User: A mostly helical site on a Pseudomonas phasin family protein mixes greasy side chains with charged ones. How can an antibody cover the former while finding partners for the latter?

The target is: MTTDRLSLLQFEHLSLRPAAASQFALSLTALEQLSLPERYAVRAAQYLGDMAEAENRQQLAVAKEQSIGFSQGLLTAAVFENTLAKKLDEVFDDAFTRAQAQLPQ

The starting antibody Fv is: VH: QVQLVQSGAEVKKPGSSVKVSCKASGGSIEYYIMHWVRQAPGQGLEYLGYIFTERDFINYNEKFKGRVTITADKSTSTAYMELSSLRSEDTAVYYCARRGPKRGSGPMGYWGQGTMVTVSS VL: DVVMTQSPLSLPVTLGQPASISCRSSQSLLYYNGNTYLYWFQQRPGQSPRRLIYKVSNLDSGVPDRFSGSGSGTDFTLKISRVEAEDVGVYYCMQALYLPYTFGQGTKLEIK

Computed backbone of the complex, before any changes:
Amino acid sequence: MTTDRLSLLQFEHLSLRPAAASQFALSLTALEQLSLPERYAVRAAQYLGDMAEAENRQQLAVAKEQSIGFSQGLLTAAVFENTLAKKLDEVFDDAFTRAQAQLPQ
Amino acid sequence: QVQLVQSGAEVKKPGSSVKVSCKASGGSIEYYIMHWVRQAPGQGLEYLGYIFTERDFINYNEKFKGRVTITADKSTSTAYMELSSLRSEDTAVYYCARRGPKRGSGPMGYWGQGTMVTVSS
Amino acid sequence: DVVMTQSPLSLPVTLGQPASISCRSSQSLLYYNGNTYLYWFQQRPGQSPRRLIYKVSNLDSGVPDRFSGSGSGTDFTLKISRVEAEDVGVYYCMQALYLPYTFGQGTKLEIK
């Protein structure tokens, strides 16, 4: 997978908020270190983008639940080994925590 | 409302260089991809390349290999395209373009007004 | 590079009549996320290009509903249900899946 195409497609769809773009850039950097096949990386990047752009706790929770389903589905289907699925979940968890910290209480 | 305001028209001699600016007003270039496109008189649109400063990604159309340089200055919200070793066939209107306001809509929703570059002896 | 081929290149139309512009890509523009990265632009005389349609069939804000887009894979169509005088200009398709982004040759729409 080329990092350039994934970044190009994903950042063209981000909201205009600087904080969301900054959070997504951090998450995308972490995702790239996993070297996922492009077909899975693009879907993971969508969930990371949705977390970064979430405006309320409901939107954030939906994106988090989708990411859990995605990683568990790939683990169950034996597409990912347990170690890789855990690393992916850590990328999602870190993105969730950063996004949650940006939302009002 | 974001506006892309480009530098003024230029007349250049063959062999020289031109640097066109594109300033994002009412917004930032920091987390946006800025694309460059040109159009020779009476001709179609031709893609030059892009810059994405947040991840330091730059890409050039291989057709312009070695002659195009795209840069940006985040502090002034301004992107630049420089074309060197100019030839008469580089006479064109040069545009910058960025994604539009609608989430998910993709590239080139906002366009600069264009910069006419004329290369003549 | 992905080749984008438009037809017709010249399209004279009587006011109030429909118009249809075809665009074909040399590779499928469908990506793994289910999106098809095909775009339509209008350029009125003396103006910058204006995006009309993103991702095959989605109208941009402020674009009249007499414009519509359709297609899939490699074959795409822009339609104008009733041509108005303000529709005069050149129409371009563009693919935004593969770098460099590439445009069709343009279709010049004129009123007869």
């Amino acid at each position: 997978m080329t990092t350039d195409r994934l970044s190009l497609l994903q950042f063209e769809h981000l909201s205009l908020r600087p904080a969301a773009a900054s959070q997504f850039a951090l998450s995308l950097t972490a995702l790239e270190q996993l070297s996922l096949p492009e077909r899975y990386a693009v879907r993971a990047a969508q969930y990371l983008g949705d977390m970064a752009e979430a405006e309320n706790r409901q939107q954030l929770a939906v994106a988090k639940e989708q990411s859990i389903g995605f990683s568990q589905g790939l683990l169950t289907a034996a597409v990912f080994e347990n170690t890789l699925a855990k690393k992916l979940d850590e990328v999602f968890d870190d993105a969730f925590t950063r996004a949650q910290a940006q939302l009002p209480q | 409302q974001v506006q892309l305001v480009q530098s003024g028209a230029e007349v250049k001699k063959p062999g020289s260089s031109v640097k066109v600016s594109c300033k994002a007003s009412g917004g930032s270039i920091e987390y946006y991809i800025m694309h460059w496109v040109r159009q020779a008189p009476g001709q179609g649109l031709e893609y030059l390349g892009y810059i994405f400063t947040e991840r330091d990604f730059i890409n050039y159309n291989e057709k312009f290999k070695g002659r195009v340089t795209i840069t940006a200055d985040k502090s002034t919200s301004t992107a630049y395209m420089e074309l060197s070793s100019l030839r008469s066939e580089d006479t064109a209107v040069y545009y910058c373009a960025r994604r539009g306001p609608k989430r998910g809509s993709g590239p080139m929703g906002y366009w600069g007004q264009g910069t006419m570059v004329t290369v003549s002896s | 590079d992905v080749v984008m081929t438009q037809s017709p290149l010249s399209l004279p139309v009587t006011l109030g009549q429909p118009a249809s512009i075809s665009c074909r890509s040399s590779q499928s523009l469908l990506y793994y996320n289910g999106n098809t990265y095909l775009y339509w632009f209008q350029q009125r005389p003396g103006q910058s290009p204006r995006r009309l349609i993103y991702k095959v069939s989605n109208l941009d804000s402020g674009v009249p509903d007499r414009f519509s887009g359709s297609g899939s894979g490699t074959d795409f169509t822009l339609k104008i249900s009733r041509v108005e005088a303000e529709d005069v200009g050149v129409y371009y398709c563009m693919q935004a899946l593969y770098l460099p982004y590439t445009f069709g040759q343009g279709t010049k729409l004129e009123i007869k």

Model: Ranking variants against the running best, initially the starting design, helps answer that. All structures and binding effects here are computed, not measured. Numbering is sequential along each chain, and antibody residues are marked heavy or light.

User: Take tryptophan in place of heavy Phe57, which touches target Asp4 and Ser7, and histidine in place of light Leu99, which touches target Leu8. Do they bring stronger binding?

Model: No, predicted binding is about the same, so the starting design stays. Tryptophan meets target Met1, Thr3 and Ser7, while histidine finds no lasting partner. Gains and losses may cancel.

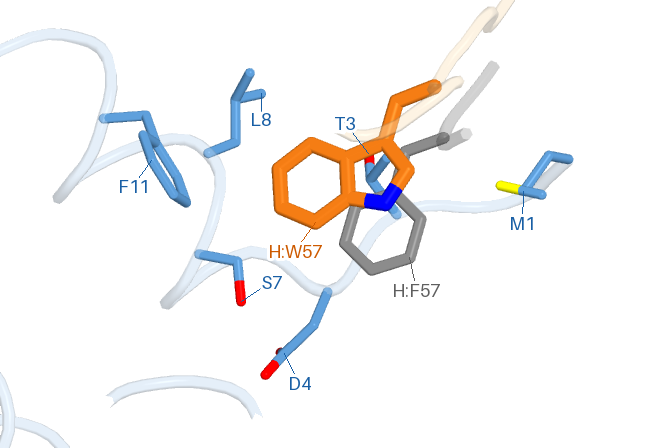
Tryptophan in place of heavy Phe57 near target Met1, Thr3, Asp4 and Ser7, with the old side chain gray, the new one orange and target residues blue. These views use one predicted model apiece and draw its polar contacts as dashes; the text follows the consensus of the predictions, so the two can differ.

User: Heavy Ile33, in CDR-H1, rests against target Leu8 and Glu12. With tyrosine in its place, does the binder become less sticky?

Model: No, it is predicted to be stickier, and this becomes the running best. Tyrosine lies against target Ser7, Leu8 and Phe11, hydrogen bonding to Ser7 and the Leu8 backbone. Those bonds may help in this setting.

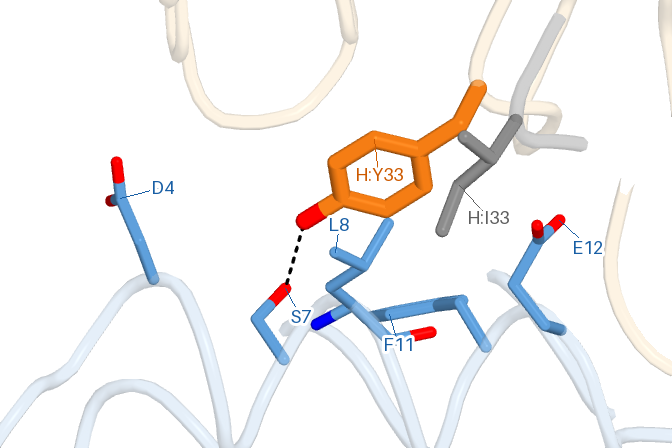
Tyrosine in place of heavy Ile33, with target Ser7, Leu8, Phe11 and Glu12.

User: Heavy His35 hydrogen bonds to target Glu12, which heavy Gly106 grazes. Would tyrosine in place of His35 and arginine in place of Gly106 outcompete the running best?

Model: No, the variant is expected to lose badly. No reliable bound arrangement emerges. Larger side chains may crowd target Glu12, but neither replacement can be blamed alone.

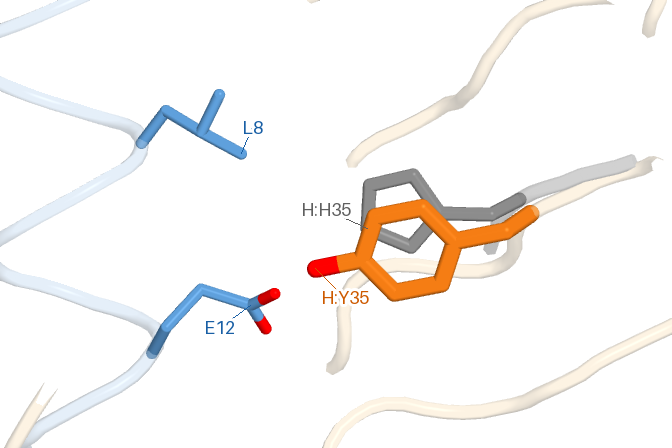
Tyrosine in place of heavy His35, overlaid on the earlier design's pose, with target Leu8 and Glu12.

User: Does aspartate in place of light Asn33, a CDR-L1 residue touching target Val42, strengthen binding?

Model: No, computed binding roughly matches the running best, so asparagine stays. Aspartate only brushes target Val42 and Gln46, suggesting that its charge finds little use.

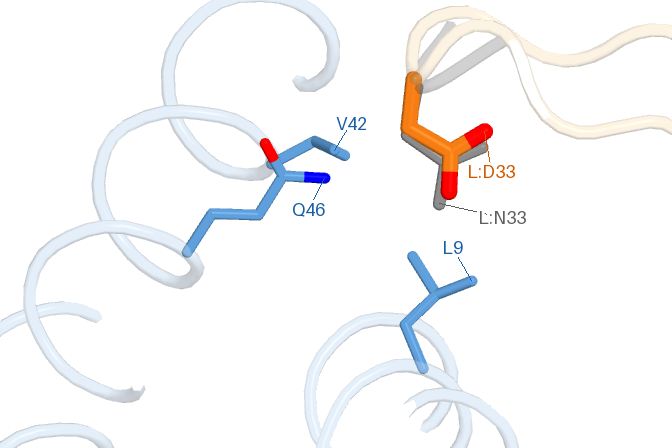
Aspartate in place of light Asn33, with target Leu9, Val42 and Gln46.

User: With methionine in place of light Leu99, the CDR-L3 contact to target Leu8, is the binder less sticky?

Model: No, it is modelled as about equally sticky, and leucine stays. Methionine also touches target Leu8, so either hydrophobic side chain seems adequate.

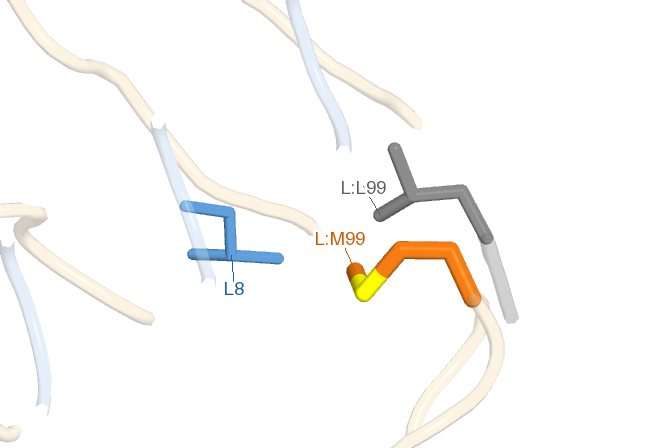
Methionine in place of light Leu99, beside target Leu8.

User: Heavy Arg103, in CDR-H3, forms salt bridges with target Asp50 and Glu53, touches Leu14 and hydrogen bonds to the His13 backbone. Would a variant with histidine in its place win the target?

Model: No, it is predicted to lose by a wide margin, and its placement on the target is uncertain. Histidine is shorter and mostly neutral, so it probably cannot serve this acidic patch.

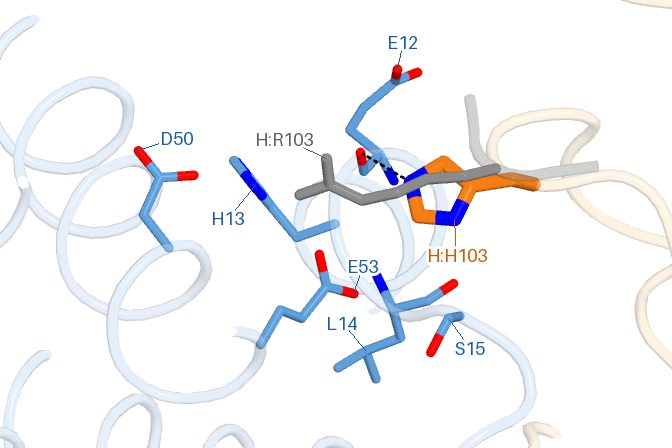
Histidine in place of heavy Arg103, with target His13, Leu14, Asp50 and Glu53.

User: Does leucine in place of heavy Tyr33, which engages target Ser7, Leu8 and Phe11, give stronger binding?

Model: No, predicted binding weakens greatly, so tyrosine stays. Leucine touches target Leu8 and Glu12 but lacks tyrosine's hydrogen bonds. Since the starting isoleucine lacks them too, side-chain shape may also matter.

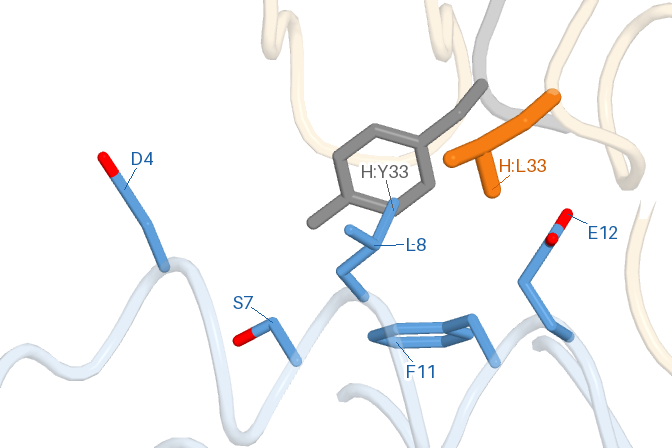
Leucine in place of heavy Tyr33, with target Ser7, Leu8, Phe11 and Glu12.

User: In CDR-H2, heavy Glu54 has no persistent contact, while heavy Phe57 touches target Asp4 and Ser7. With leucine in place of Glu54 and serine in place of Phe57, does stickiness fall?

Model: No, predicted stickiness rises, and both replacements enter the running best. Leucine nestles against target Phe11, Ala21 and Ala25, while serine skims Asp4. Offering that nonpolar patch a hydrocarbon instead of a charge plausibly helps, though the two effects are not separated.

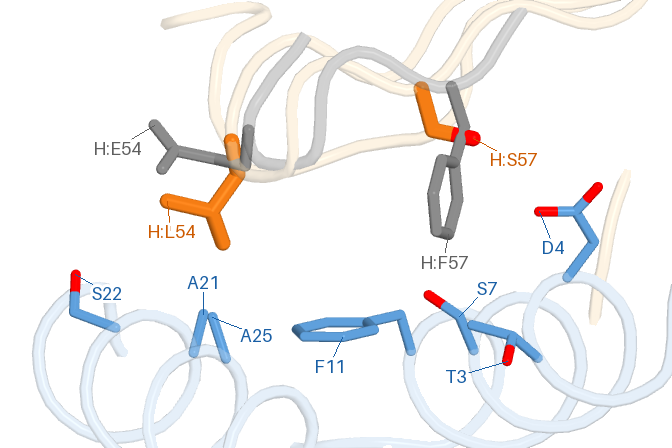
Leucine in place of heavy Glu54 and serine in place of heavy Phe57, with target Asp4, Phe11, Ala21 and Ala25.

User: Heavy Tyr33 now also touches target Glu12, and heavy Phe52 meets target Phe11. Would leucine in place of Tyr33 plus tryptophan in place of Phe52 outcompete the running best?

Model: No, the pair is expected to fall far behind. Leucine contacts target Leu8 and Phe11, and tryptophan contacts Ser7 and Phe11. The earlier result for leucine alone suggests it contributes, leaving tryptophan's effect unclear.

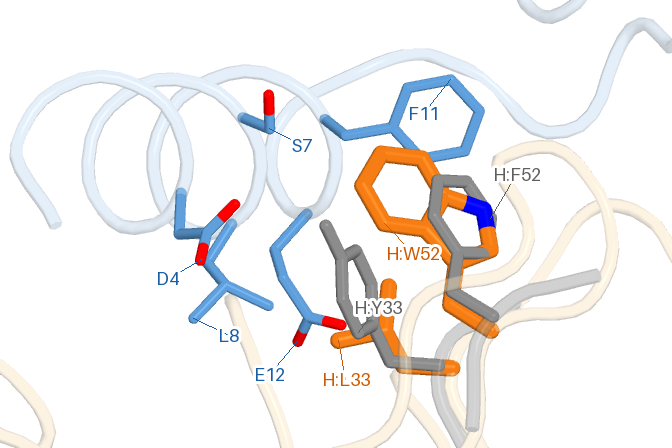
Leucine in place of heavy Tyr33 and tryptophan in place of heavy Phe52, with target Ser7, Leu8 and Phe11.

User: Heavy Arg99, in CDR-H3, hydrogen bonds to the target backbone at Phe11, Glu12 and Leu14. Does leucine in its place, with serine in place of heavy Tyr33 beside target Ser7 and Leu8, tighten binding?

Model: No, computed binding is much weaker. Serine hydrogen bonds to target Glu12, and leucine touches it too. A leucine side chain cannot donate hydrogen bonds to backbone carbonyls, and serine covers little of the helix, so either could be costly.

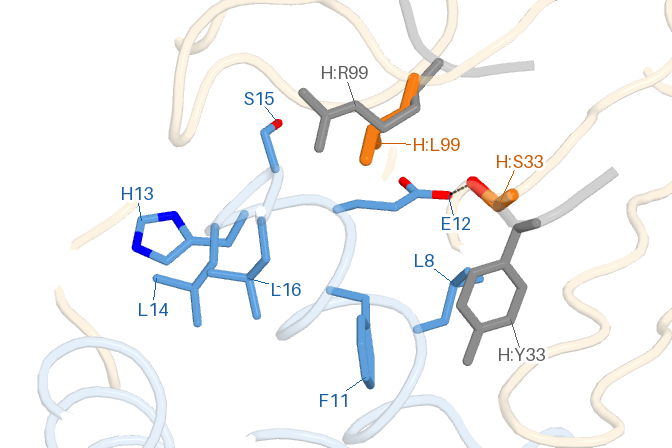
Leucine in place of heavy Arg99 and serine in place of heavy Tyr33, with target Leu8, Phe11, Glu12 and Leu14.

User: Consider tryptophan in place of heavy Tyr31, which touches target Pro18 and Ala21, and arginine in place of heavy Tyr33, which covers target Ser7, Leu8, Phe11 and Glu12. Is the binder less sticky?

Model: Yes, far less in the prediction. Tryptophan keeps the same partners, while arginine hydrogen bonds to target Ser7 and touches Leu8 but leaves Phe11 and Glu12. A charge may sit poorly there, although tryptophan could share the blame.

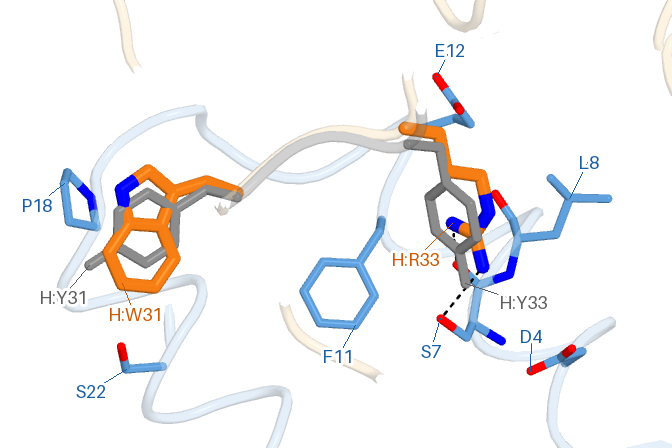
Arginine in place of heavy Tyr33 and tryptophan in place of heavy Tyr31, with target Ser7, Leu8, Phe11 and Pro18.

User: Heavy Ile29 has no stable target contact. Would valine in its place, with isoleucine in place of heavy Tyr33 on that same stretch of target helix, beat the running best?

Model: Yes, the predictions suggest it would, and both replacements carry forward. Isoleucine fits against target Ser7, Leu8 and Glu12, so tyrosine's hydrogen bonds are dispensable here. Valine makes no lasting contact either. It might adjust CDR-H1, or the altered CDR-H2 might suit isoleucine, but the contacts do not explain the gain.

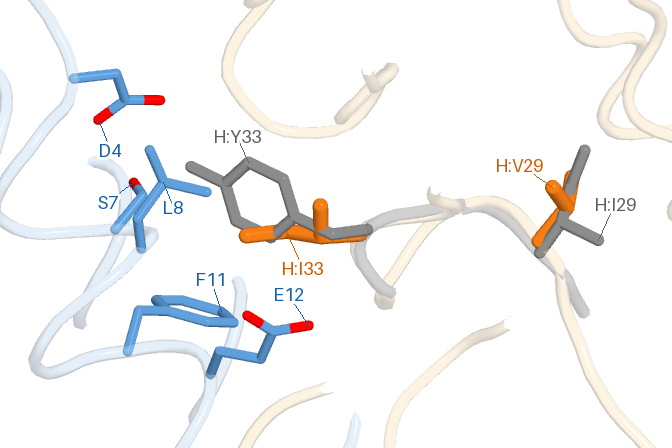
Isoleucine in place of heavy Tyr33 and valine in place of heavy Ile29, with target Ser7, Leu8 and Glu12.

User: Heavy Tyr31 touches target Pro18, and light Lys55, in CDR-L2, hydrogen bonds to target His13. Do leucine in place of that tyrosine and serine in place of that lysine strengthen binding?

Model: No, predicted binding drops sharply. Leucine still meets target Pro18, but serine scarcely reaches His13. The missing hydrogen bond is a plausible cause, though losing the aromatic ring may matter too.

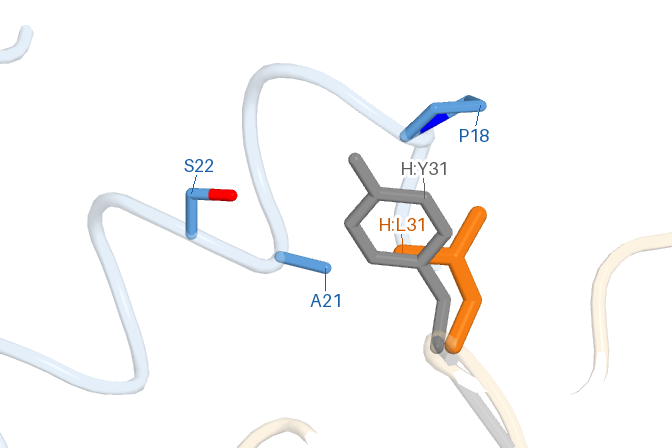
Leucine in place of heavy Tyr31, with target Pro18, Ala21 and Ser22.

User: Light Tyr32 lies along target Glu38, Arg39 and Val42. With tryptophan in its place, does the binder lose stickiness?

Model: No, modelled stickiness is about equal, and tyrosine stays. Tryptophan retains only target Arg39, hinting that this CDR-L1 position has some latitude.

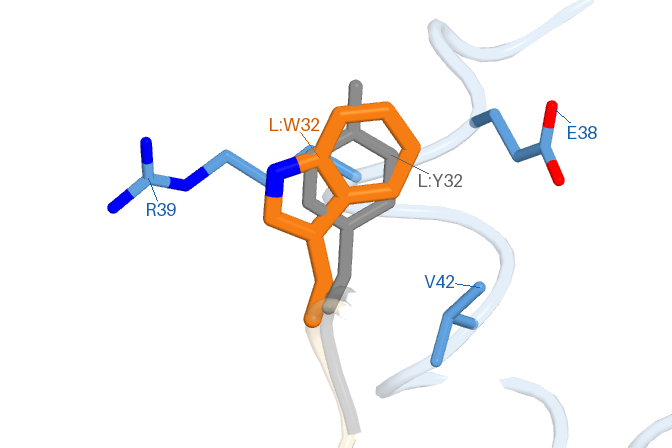
Tryptophan in place of light Tyr32, with target Glu38, Arg39 and Val42.

User: Light Leu97, in CDR-L3, touches target Leu9, and its backbone hydrogen bonds to target Arg5. Would valine in its place outcompete the running best?

Model: Plausibly not; they are predicted to be evenly matched, so leucine stays. Valine loses target Leu9 but keeps the backbone bond, which may be the more useful contact.

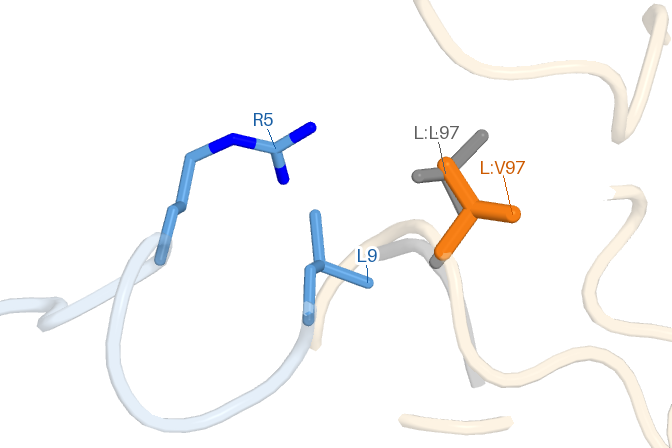
Valine in place of light Leu97, with target Arg5 and Leu9.

User: Take tyrosine in place of heavy Phe52, now against target Ser7 and Phe11, and glutamine in place of light Tyr32, against target Glu38, Arg39 and Val42. Is binding stronger?

Model: No, it is computed to be far weaker. The new tyrosine keeps the old partners, but glutamine holds only target Arg39, and heavy Leu54 loses target Phe11. The added hydroxyl may disturb the hydrophobic cluster, the light chain may miss its ring, or both.

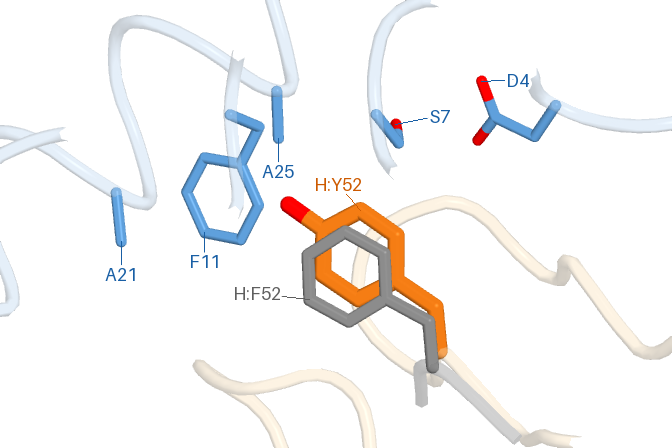
Tyrosine in place of heavy Phe52, with target Ser7, Phe11, Ala21 and Ala25.

User: With only valine in place of heavy Phe52, that contact to target Ser7 and Phe11, is the binder less sticky?

Model: Yes, it is predicted to be much less sticky. Valine reaches only target Phe11, and heavy Arg55 loses its salt bridge to target Asp4. The phenyl ring probably fills space and supports its neighbors in a way valine cannot.

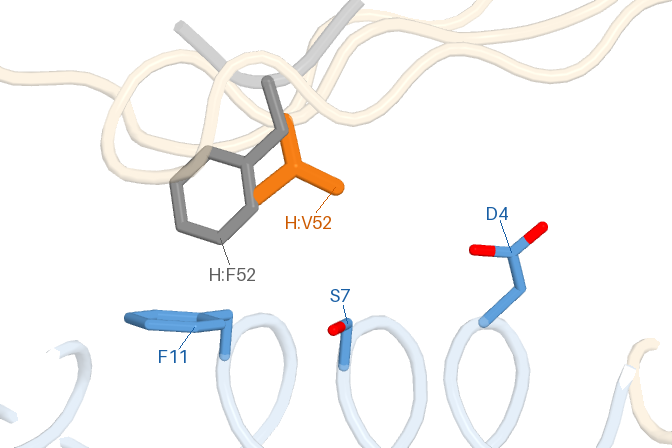
Valine in place of heavy Phe52, with target Asp4, Ser7 and Phe11.

User: Which design ranks highest overall?

Model: It has valine in place of heavy Ile29, leucine in place of heavy Glu54 and serine in place of heavy Phe57, with heavy Ile33 as at the start. It is predicted to bind far better than the starting design, and its interface is modelled with confidence.

Its sequence is: VH: QVQLVQSGAEVKKPGSSVKVSCKASGGSVEYYIMHWVRQAPGQGLEYLGYIFTLRDSINYNEKFKGRVTITADKSTSTAYMELSSLRSEDTAVYYCARRGPKRGSGPMGYWGQGTMVTVSS VL: DVVMTQSPLSLPVTLGQPASISCRSSQSLLYYNGNTYLYWFQQRPGQSPRRLIYKVSNLDSGVPDRFSGSGSGTDFTLKISRVEAEDVGVYYCMQALYLPYTFGQGTKLEIK

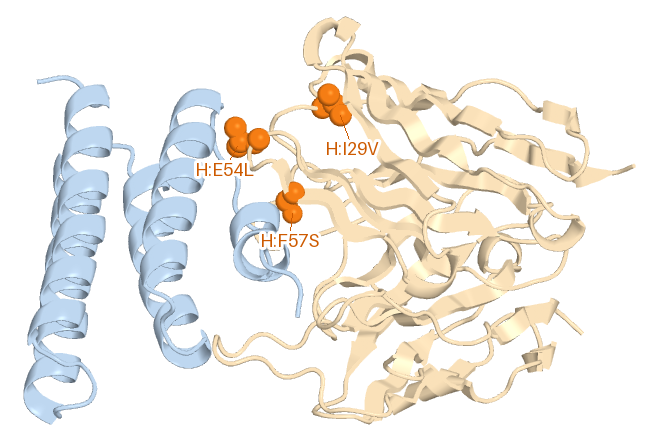
The whole final complex, with the target pale blue, the binder pale orange and side chains that differ from the start as orange spheres.

User: What does this target want from a binder?

Model: The predictions favor closely fitted hydrophobic cover for target Leu8, Phe11, Ala21 and Ala25, supplied by heavy Ile33, Phe52 and Leu54, the last accompanied by a small serine at heavy 57. Heavy 33 depends on context: tyrosine leads in the starting background, but isoleucine leads alongside heavy Val29 and the altered CDR-H2.

Around that core they favor long, positive hydrogen-bond donors: heavy Arg103 for target Glu53, and heavy Arg99 for the target backbone at Glu12 and Leu14. They also favor keeping heavy His35 on target Glu12, light Lys55 on target His13 and heavy Tyr31 on target Pro18, although these, like heavy Arg99, are judged only from paired replacements.

Similar side chains are tolerated at light 32, 33, 97 and 99, without predicted gain. The clearest things to avoid are leucine at heavy 33, valine at heavy 52 and histidine at heavy 103, and added bulk around target Glu12 also looks risky.